The target was a glutamine amidotransferase domain-containing protein from leotiomyceta.

Target sequence: MNLKTQQQPFRIAILECDTPLPQTKAKFHGYGGVFEFLLRAGAKALGRPDLVDPETGFEVSKWQVELEPDKYPDPDTIDAILITGSKHDSFADTPWINKLVDYTAMILSETKVRVIGVCFGHQIVGRALKAEVGRNPLGWEAAVNEVDLSPRGKELFGIDKLRIHQMHRDCVLFYPDGVEELGSSPVCKVQGMYSPKRLMTVQGHPEFNKEIMDEIVKTRHATGIFDDEAYNEHVKKVDLPHDGLIVSQAFWRFLLEK

Starting minibinder sequence: SSLVKQVFSPEEYERRVKQFFDYFKWFLERGLPLEEAKEFILEALKSMIRRHAKRNGYDVSEYDVEEMAKEVLRRLVRLLREAQ

Computed backbone of the complex, before any changes:
Amino acid sequence: MNLKTQQQPFRIAILECDTPLPQTKAKFHGYGGVFEFLLRAGAKALGRPDLVDPETGFEVSKWQVELEPDKYPDPDTIDAILITGSKHDSFADTPWINKLVDYTAMILSETKVRVIGVCFGHQIVGRALKAEVGRNPLGWEAAVNEVDLSPRGKELFGIDKLRIHQMHRDCVLFYPDGVEELGSSPVCKVQGMYSPKRLMTVQGHPEFNKEIMDEIVKTRHATGIFDDEAYNEHVKKVDLPHDGLIVSQAFWRFLLEK
Amino acid sequence: SSLVKQVFSPEEYERRVKQFFDYFKWFLERGLPLEEAKEFILEALKSMIRRHAKRNGYDVSEYDVEEMAKEVLRRLVRLLREAQ
């Protein structure tokens, strides 16, 4: 008898909330591919193949909740969801966004499925927990920035300050009930939320690198979202060291909590 | 008495006041001018009231939403003055 055939891979449904820009899409085929790459790198760096083998210990399904809003994973078929970033306004009264909020709230209140939220996904979790999301009057936070970690954040990430790619102008305004604070930045009070065995979120993008950020910043400059001054300031910071891999390892420790 | 207290339970009202007061102070500590902070907090309060009313089946007009938000904001300003 081979006991390894009785092990099931950890089943992660990635809820794709946007389509990446052309160069990123060509390399990764979608944000699901970007996050699958990040999760595999984190499993490798965690160095615990007995808990999650980087190649065989998990499997990913990808759900285009923006483009196919009638198709959501059955909670009984998955162990976790990961909600991706998006260019869309998470606070919008848009049918597919409201459905995503409602699904996330149901997952958190009625199931044992664990939730990871990144950027837009962080804000969706905030809405599902009845926090408010809105446009930040302090402006954009873009490229690599430092997050001042809470005591729990320092414990979970294993570092004093988190360096992470940012690309947002909207924020969760305050921490909802029932979560622990992970940290803040000078312009964003709510940089991450944690509840053991239930949810872990970050406002920043552990999945972004220089190439992905270069494409986004250039496109936003070309379309007028960033003026020349904002563009020049942000492009200086896209190649700074960042802790995306540390975040991915923390995601795995969270997903594996008992 | 006031419409906001008809739409929110006393416990939920006080929880919302604390949440928005903490955020109001956070902006001021970051150097946002008081009048700009008030404008952003007012819009956030209106958004919260709309969502709360929809979730709980209350039928409120945009005029009612604005008046409720202004009432809460006046309380936040009073709390700020008392804390100084």

All structures and outcomes here reflect how a structure prediction model saw the interface, and none was measured in a lab.

## Step 1: positions 15, 40 and 47

With p.Arg15His/p.Phe40Leu/p.Ser47Tyr in the binder, computed binding went down sharply. In the starting design, Arg15 on helix 2 formed a salt bridge with the target's Asp177. On helix 3, Phe40 rested against target Pro137 and Ser47 hydrogen-bonded to target Glu132. The variant could not be placed reliably on the target, so its contacts offered no explanation. The starting design remained the parent, the best so far and the basis for further changes.

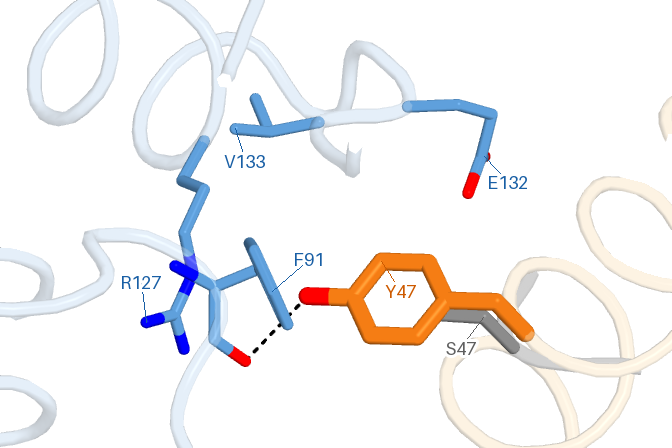
Close-up of p.Ser47Tyr with target Phe91, Arg127, Glu132 and Val133, showing the old side chain in gray, the new one in orange and target residues in blue. Throughout, dashed lines are the polar contacts of just the one model drawn; the text counts only contacts that most of the models share.

## Step 2: positions 23 and 30

The variant p.Tyr23Lys/p.Arg30Asn scored below the parent and was dropped. On binder helix 2, Tyr23 had lain against the target's Leu173 and Lys189. Lysine kept Leu173 and added a hydrogen bond to its backbone, but lost Lys189. Binder Arg30 had leaned on target Leu138 and hydrogen-bonded to the backbone of Pro186, whereas the shorter asparagine only grazed both. Losing either the ring's breadth or arginine's reach could have been responsible.

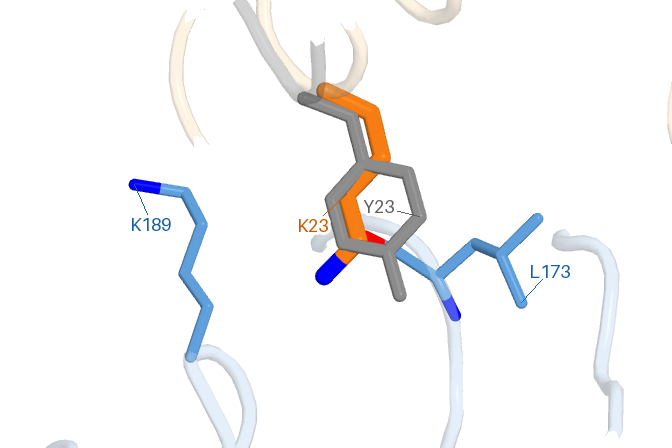
Close-up of p.Tyr23Lys with target Leu173 and Lys189.

## Step 3: positions 27 and 51

The pair p.Phe27Leu/p.Arg51Tyr was predicted to be helpful and gave a new parent. Leu27, on binder helix 2, covered the target's nonpolar Pro137 and Leu138 as phenylalanine had. On helix 3, tyrosine gave up Arg51's hydrogen bond to the backbone of target Phe91 and its salt bridge with Glu132, merely brushing Val101 and Arg127. It also removed a positive charge beside target Arg127, while binder Arg55 left the like-charged target Lys130 to pair with Asp102. Reduced repulsion may have contributed, but neither change was tested alone.

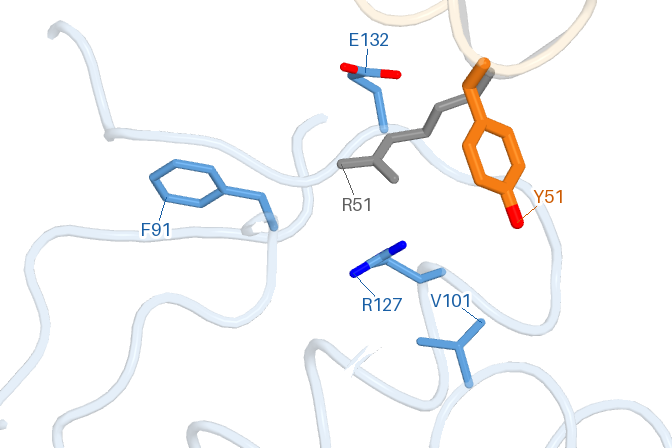
Close-up of p.Arg51Tyr with target Phe91, Val101, Arg127 and Glu132.

## Step 4: positions 26 and 55

After p.Trp26Asp/p.Arg55Lys, computed binding went down steeply, and the parent stayed. Trp26, on binder helix 2, had spread across the target's Leu138, Val187, Cys188 and Lys189. Aspartate kept only a faint touch on Lys189. Lysine at binder position 55 also lost the salt bridge to target Asp102. A small, charged side chain is a poor cover for a largely nonpolar surface, which made position 26 the likelier cause.

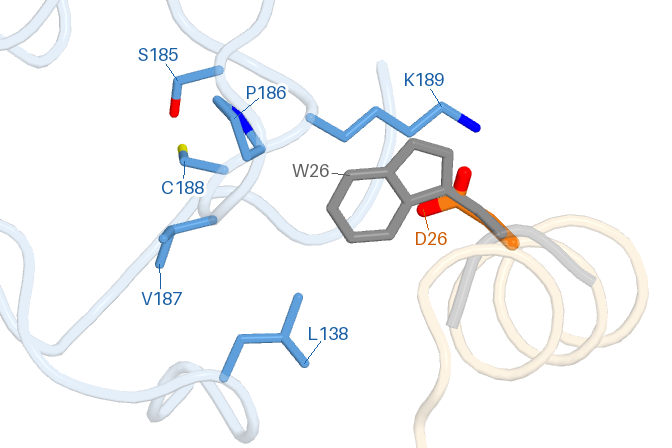
Close-up of p.Trp26Asp with target Leu138, Val187, Cys188 and Lys189.

## Step 5: positions 19 and 51

Combining p.Gln19Asn/p.Tyr51Arg gave a design that scored above the parent and replaced it. Asn19, on binder helix 2, met the target's Phe174 just as glutamine had. The restored Arg51 regained its hydrogen bond to the backbone of target Phe91, along with its closeness to Arg127. Binder Lys54 and Arg55 lost their salt bridges to target Asp93 and Asp102, so the contacts did not readily explain the gain. Still, this design differed from the start only by Asn19 and Leu27, showing that improvement did not require removing Arg51.

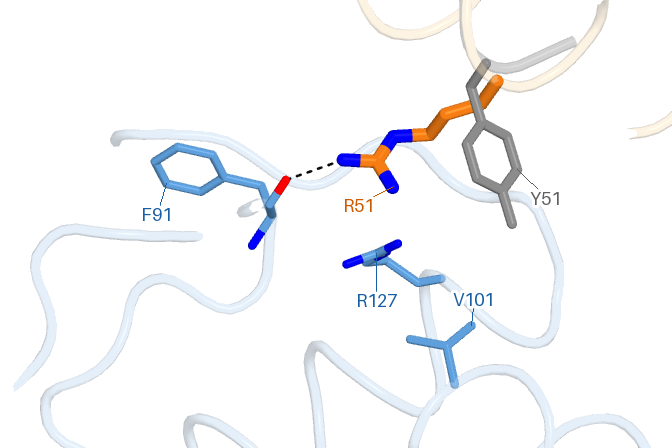
Close-up of p.Tyr51Arg with target Phe91, Val101 and Arg127.

## Step 6: positions 44 and 55

Computed binding held about level with p.Ala44Tyr/p.Arg55Val, and the parent was kept. Ala44, on binder helix 3, had hardly reached the target's Glu132 and Leu173. Tyrosine settled against target Gly134 and Leu173 and hydrogen-bonded to the backbone of Arg135, revealing room for a ring. Valine withdrew binder position 55 from target Lys130, removing both a contact and a repulsion. Salt bridges shifted too, with binder Arg15 losing target Asp177 and binder Arg16 gaining target Glu132. Gains and losses may have cancelled.

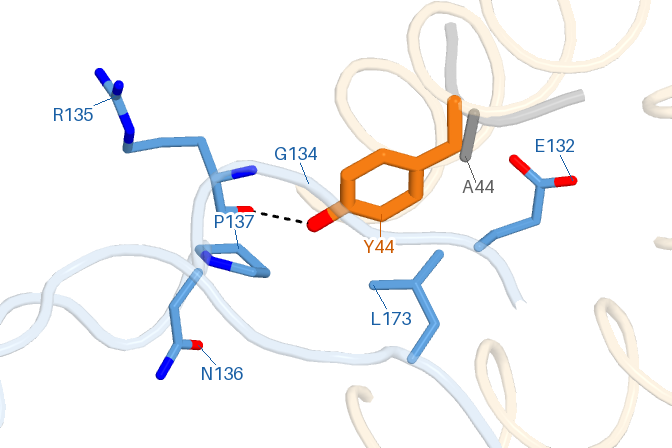
Close-up of p.Ala44Tyr with target Gly134, Arg135, Glu132 and Leu173.

## Step 7: positions 26 and 27

The changes p.Trp26Phe/p.Leu27Asn were predicted to be harmless, but brought no advance and were not adopted. Binder Phe26 still covered the target's Val187, Cys188 and Lys189, though it no longer reached Leu138. Binder Asn27 only skimmed target Pro137 and Leu138, where leucine had sat snugly. Compared with aspartate in step 4, this suggested that a smaller aromatic ring could do most of tryptophan's job, and that position 27 had some latitude.

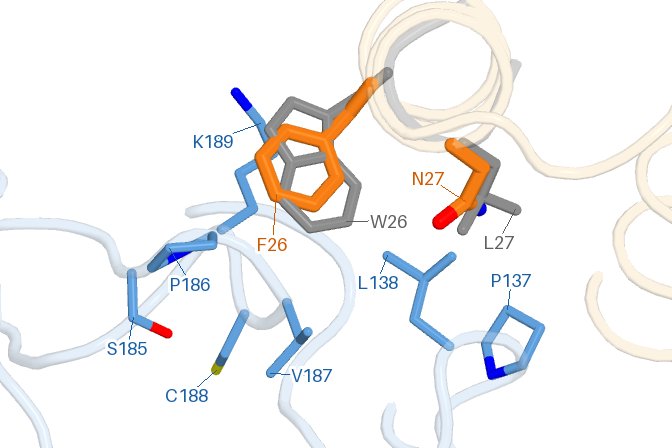
Close-up of p.Trp26Phe/p.Leu27Asn with target Pro137, Leu138, Val187, Cys188 and Lys189.

## Step 8: positions 30 and 32

The design carrying p.Arg30Asp/p.Leu32Tyr scored far below the parent and was discarded. Binder Asp30 lost arginine's contact with target Leu138 and its hydrogen bond to the backbone of Pro186. Aspartate is short and cannot donate a hydrogen bond to a backbone carbonyl. Tyr32, in the binder loop after helix 2, kept leucine's contacts with target Pro137 and Leu138. The visible loss thus lay at position 30, although the bulkier loop residue could also have carried a cost.

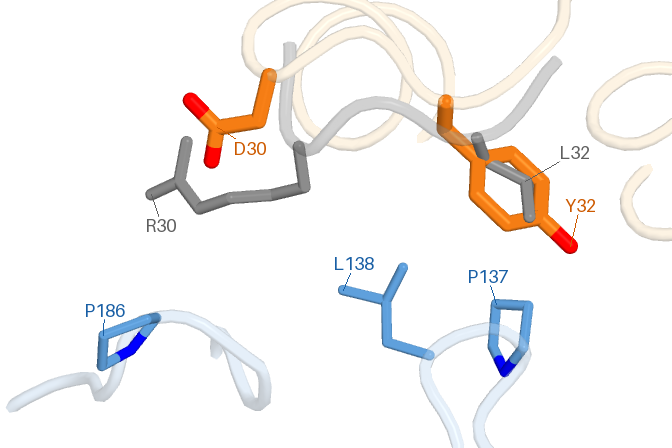
Close-up of p.Arg30Asp/p.Leu32Tyr with target Pro137, Leu138 and Pro186.

## Step 9: positions 27 and 40

Introducing p.Leu27Tyr/p.Phe40Glu was predicted to be very harmful, so the parent stood. Binder Tyr27 held on to the target's Pro137 but lost Leu138, and neighboring Trp26 lost that same contact. Binder Phe40 had spanned target Pro137 and Leu173, while glutamate reached only Pro137. Placing a carboxylate against nonpolar residues means stripping away water with no opposite charge in return, a plausible source of the penalty.

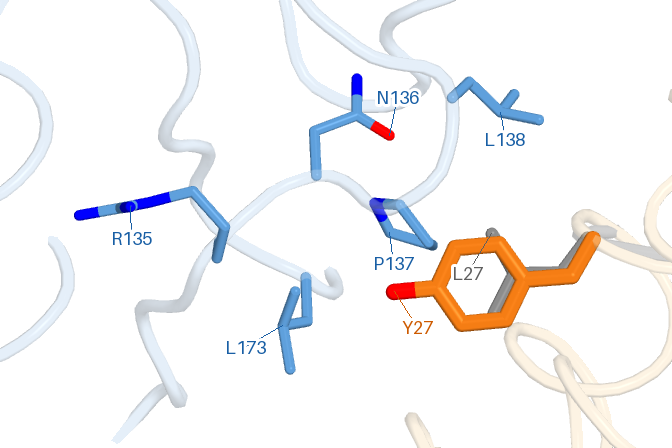
Close-up of p.Leu27Tyr with target Pro137, Leu138 and Leu173.

## Step 10: positions 19 and 32

For p.Asn19Tyr/p.Leu32Arg, computed binding went down a long way, and neither change was kept. Binder Tyr19 retained the contact with target Phe174 and added a hydrogen bond to Asp177. Binder Arg32 stayed against target Pro137 and hydrogen-bonded to its backbone, but let go of Leu138. The extra hydrogen bonds did not secure a gain. Trading leucine's nonpolar cover for a charged group may have outweighed them, though the contacts alone did not account for so large a fall.

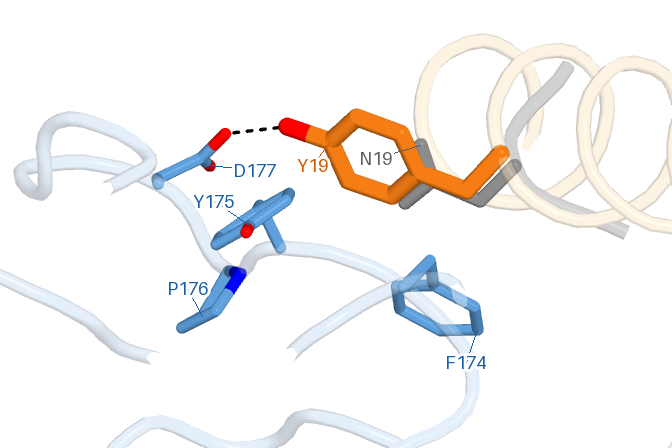
Close-up of p.Asn19Tyr with target Phe174, Tyr175, Pro176 and Asp177.

## Step 11: positions 19 and 30

With p.Asn19Asp/p.Arg30Trp, the design scored below the parent, which was retained. Binder Asp19 still met target Phe174, and binder Trp30 reproduced arginine's contact with target Leu138 and its hydrogen bond to the backbone of Pro186. Nearby, however, binder Trp26 lost target Val187 and binder Leu32 lost target Pro137. The bulky new ring may have disturbed its neighbors, or the added negative charge at position 19 may have been unfavorable.

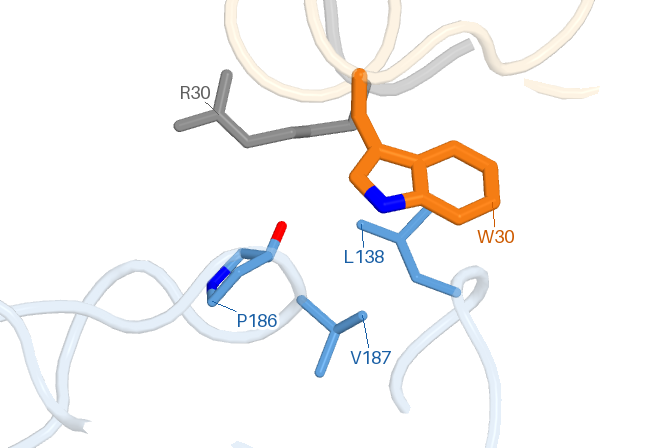
Close-up of p.Arg30Trp with target Leu138, Pro186 and Val187.

## Step 12: positions 27 and 32

The combination p.Leu27Val/p.Leu32Glu was predicted to be harmful and was set aside. Both binder leucines had nestled against the target's Pro137 and Leu138. The shorter Val27 reached only Pro137, and Glu32 made little contact with either. Since even asparagine had been tolerated at position 27 in step 7, the charge at position 32, or loosening both sites together, seemed the better explanation.

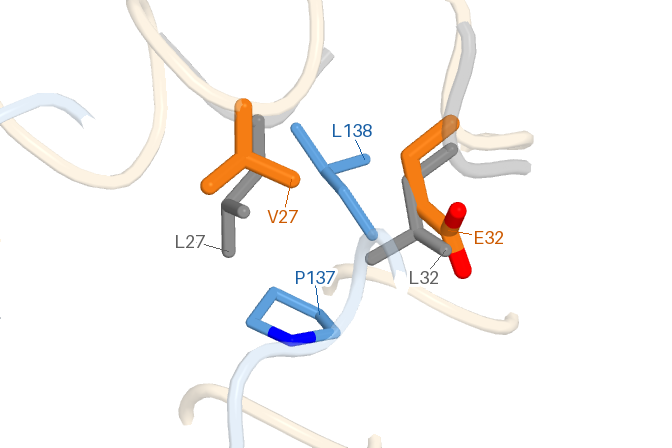
Close-up of p.Leu27Val/p.Leu32Glu with target Pro137 and Leu138.

## Step 13: positions 40 and 48

Computed binding went down markedly with p.Phe40Leu/p.Met48Glu, leaving the parent in place. On binder helix 3, Leu40 kept the target's Pro137 but fell short of Leu173. Binder Met48 had only brushed target Glu132, and glutamate now set a negative charge next to it. Binder Arg16 also lost its hydrogen bond to the backbone of target Lys130. Thinner nonpolar contact and charge repulsion could both have contributed.

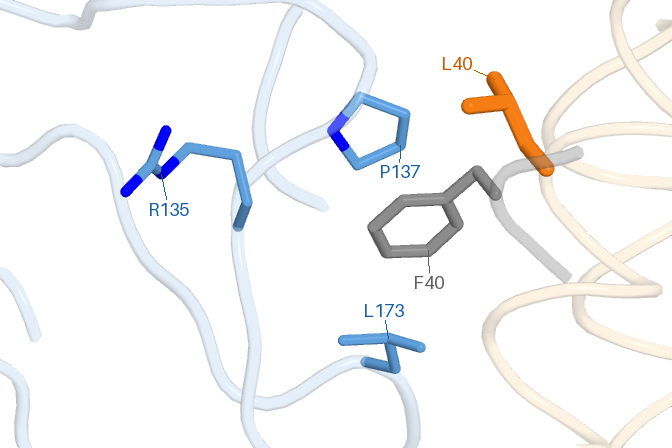
Close-up of p.Phe40Leu with target Arg135, Pro137 and Leu173.

## Step 14: positions 26 and 40

The variant p.Trp26Asp/p.Phe40Ile scored far below the parent and was not carried forward. Of tryptophan's target partners, binder Asp26 kept only Lys189, while binder Ile40 held target Pro137 without Leu173. The binder shifted on the target, and its Leu27 came away from target Pro137 and Leu138. Together with the earlier steps, this suggested that the rings at positions 26 and 40 helped seat the binder.

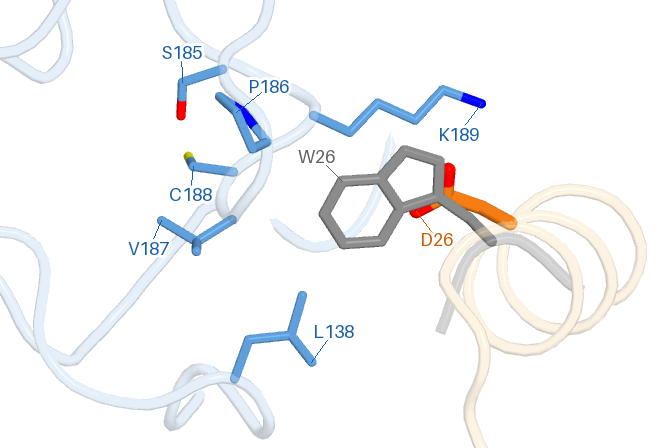
Close-up of p.Trp26Asp with target Leu138, Pro186, Val187, Cys188 and Lys189.

## Step 15: positions 20 and 51

When p.Phe20Val/p.Arg51Gly was introduced, computed binding went down, and the parent was unchanged. Phe20, on binder helix 2, had touched the target's Glu132 and Phe174, but valine reached only Phe174. Binder Gly51 made no lasting contact, giving up the hydrogen bond to the backbone of target Phe91. That bond had also been absent in the improved design of step 3, so the smaller residue at position 20 or glycine's tendency to loosen helices may have mattered more.

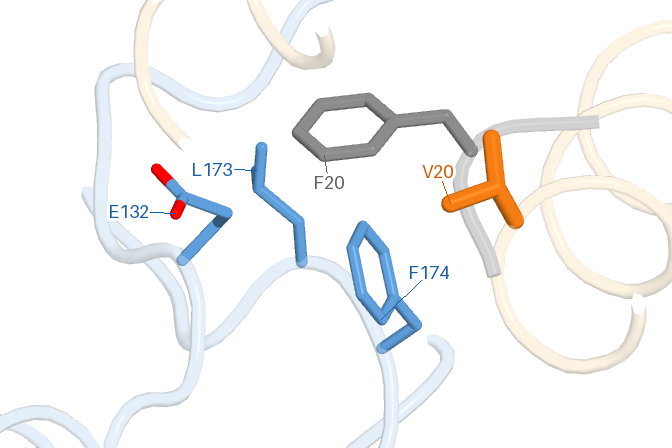
Close-up of p.Phe20Val with target Glu132, Leu173 and Phe174.

## Step 16: positions 44, 47 and 53

With p.Ala44Phe/p.Ser47Arg/p.Ala53Met, all on binder helix 3, computed binding went up, and the variant became the parent. Phe44 filled the space over the target's Gly134, Pro137 and Leu173, while binder Phe40 relinquished Leu173. Arg47 exchanged serine's hydrogen bond to target Glu132 for contact with Phe91. Met53, like alanine, had no consistent target partner. Binder Arg16 and Arg51 gained salt bridges to target Glu132 and Asp93, respectively. The added packing and charge pairing plausibly helped, but no change could take sole credit, especially as a ring at position 44 had brought no net gain in step 6.

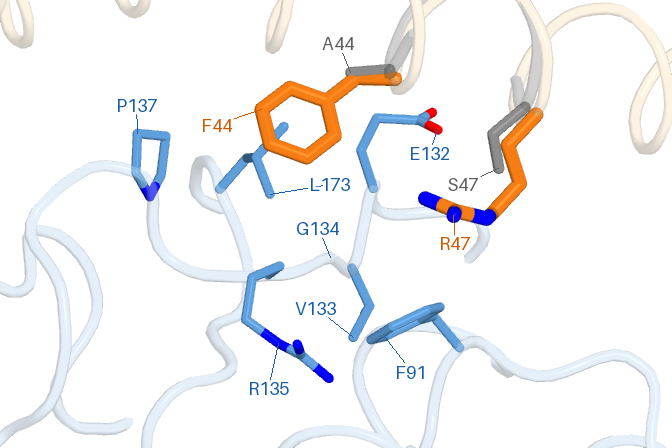
Close-up of p.Ala44Phe/p.Ser47Arg with target Phe91, Glu132, Gly134, Pro137 and Leu173.

## What the predictions favored

The design from step 16 was the best overall. It carried p.Gln19Asn/p.Phe27Leu/p.Ala44Phe/p.Ser47Arg/p.Ala53Met, scored far above the start and had a confidently predicted interface.

Final sequence: SSLVKQVFSPEEYERRVKNFFDYFKWLLERGLPLEEAKEFILEFLKRMIRRHMKRNGYDVSEYDVEEMAKEVLRRLVRLLREAQ

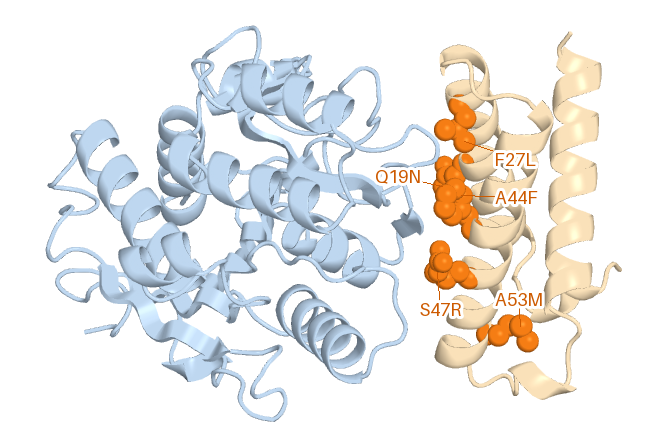
The whole final complex, with the target in pale blue, the binder in pale orange and side chains that differ from the start as orange spheres.

The predictions favored broad nonpolar cover of the target's Pro137, Leu138, Leu173, Phe174 and Val187 to Lys189. On the binder, that meant tryptophan or phenylalanine at position 26, phenylalanine at 40, aromatic rings at 20 and 23, and leucine at 32. Leucine suited the more forgiving position 27, and position 44 had room for phenylalanine.

Around this core, the predictions favored binder Arg30 reaching the backbone of target Pro186, and a small neutral residue, Asn19, beside target Phe174. In the best design, binder Arg15, Arg16 and Arg51 paired with target Asp177, Glu132 and Asp93, respectively, and binder Arg47 lay against target Phe91.

Because changes always came in groups, these preferences remained inferences. The predictions argued against acidic residues at binder positions 26, 30, 32 and 40, a negative charge at position 48 beside target Glu132, and aliphatic replacements for Phe40. They also argued against giving up nonpolar contact merely to add a hydrogen bond.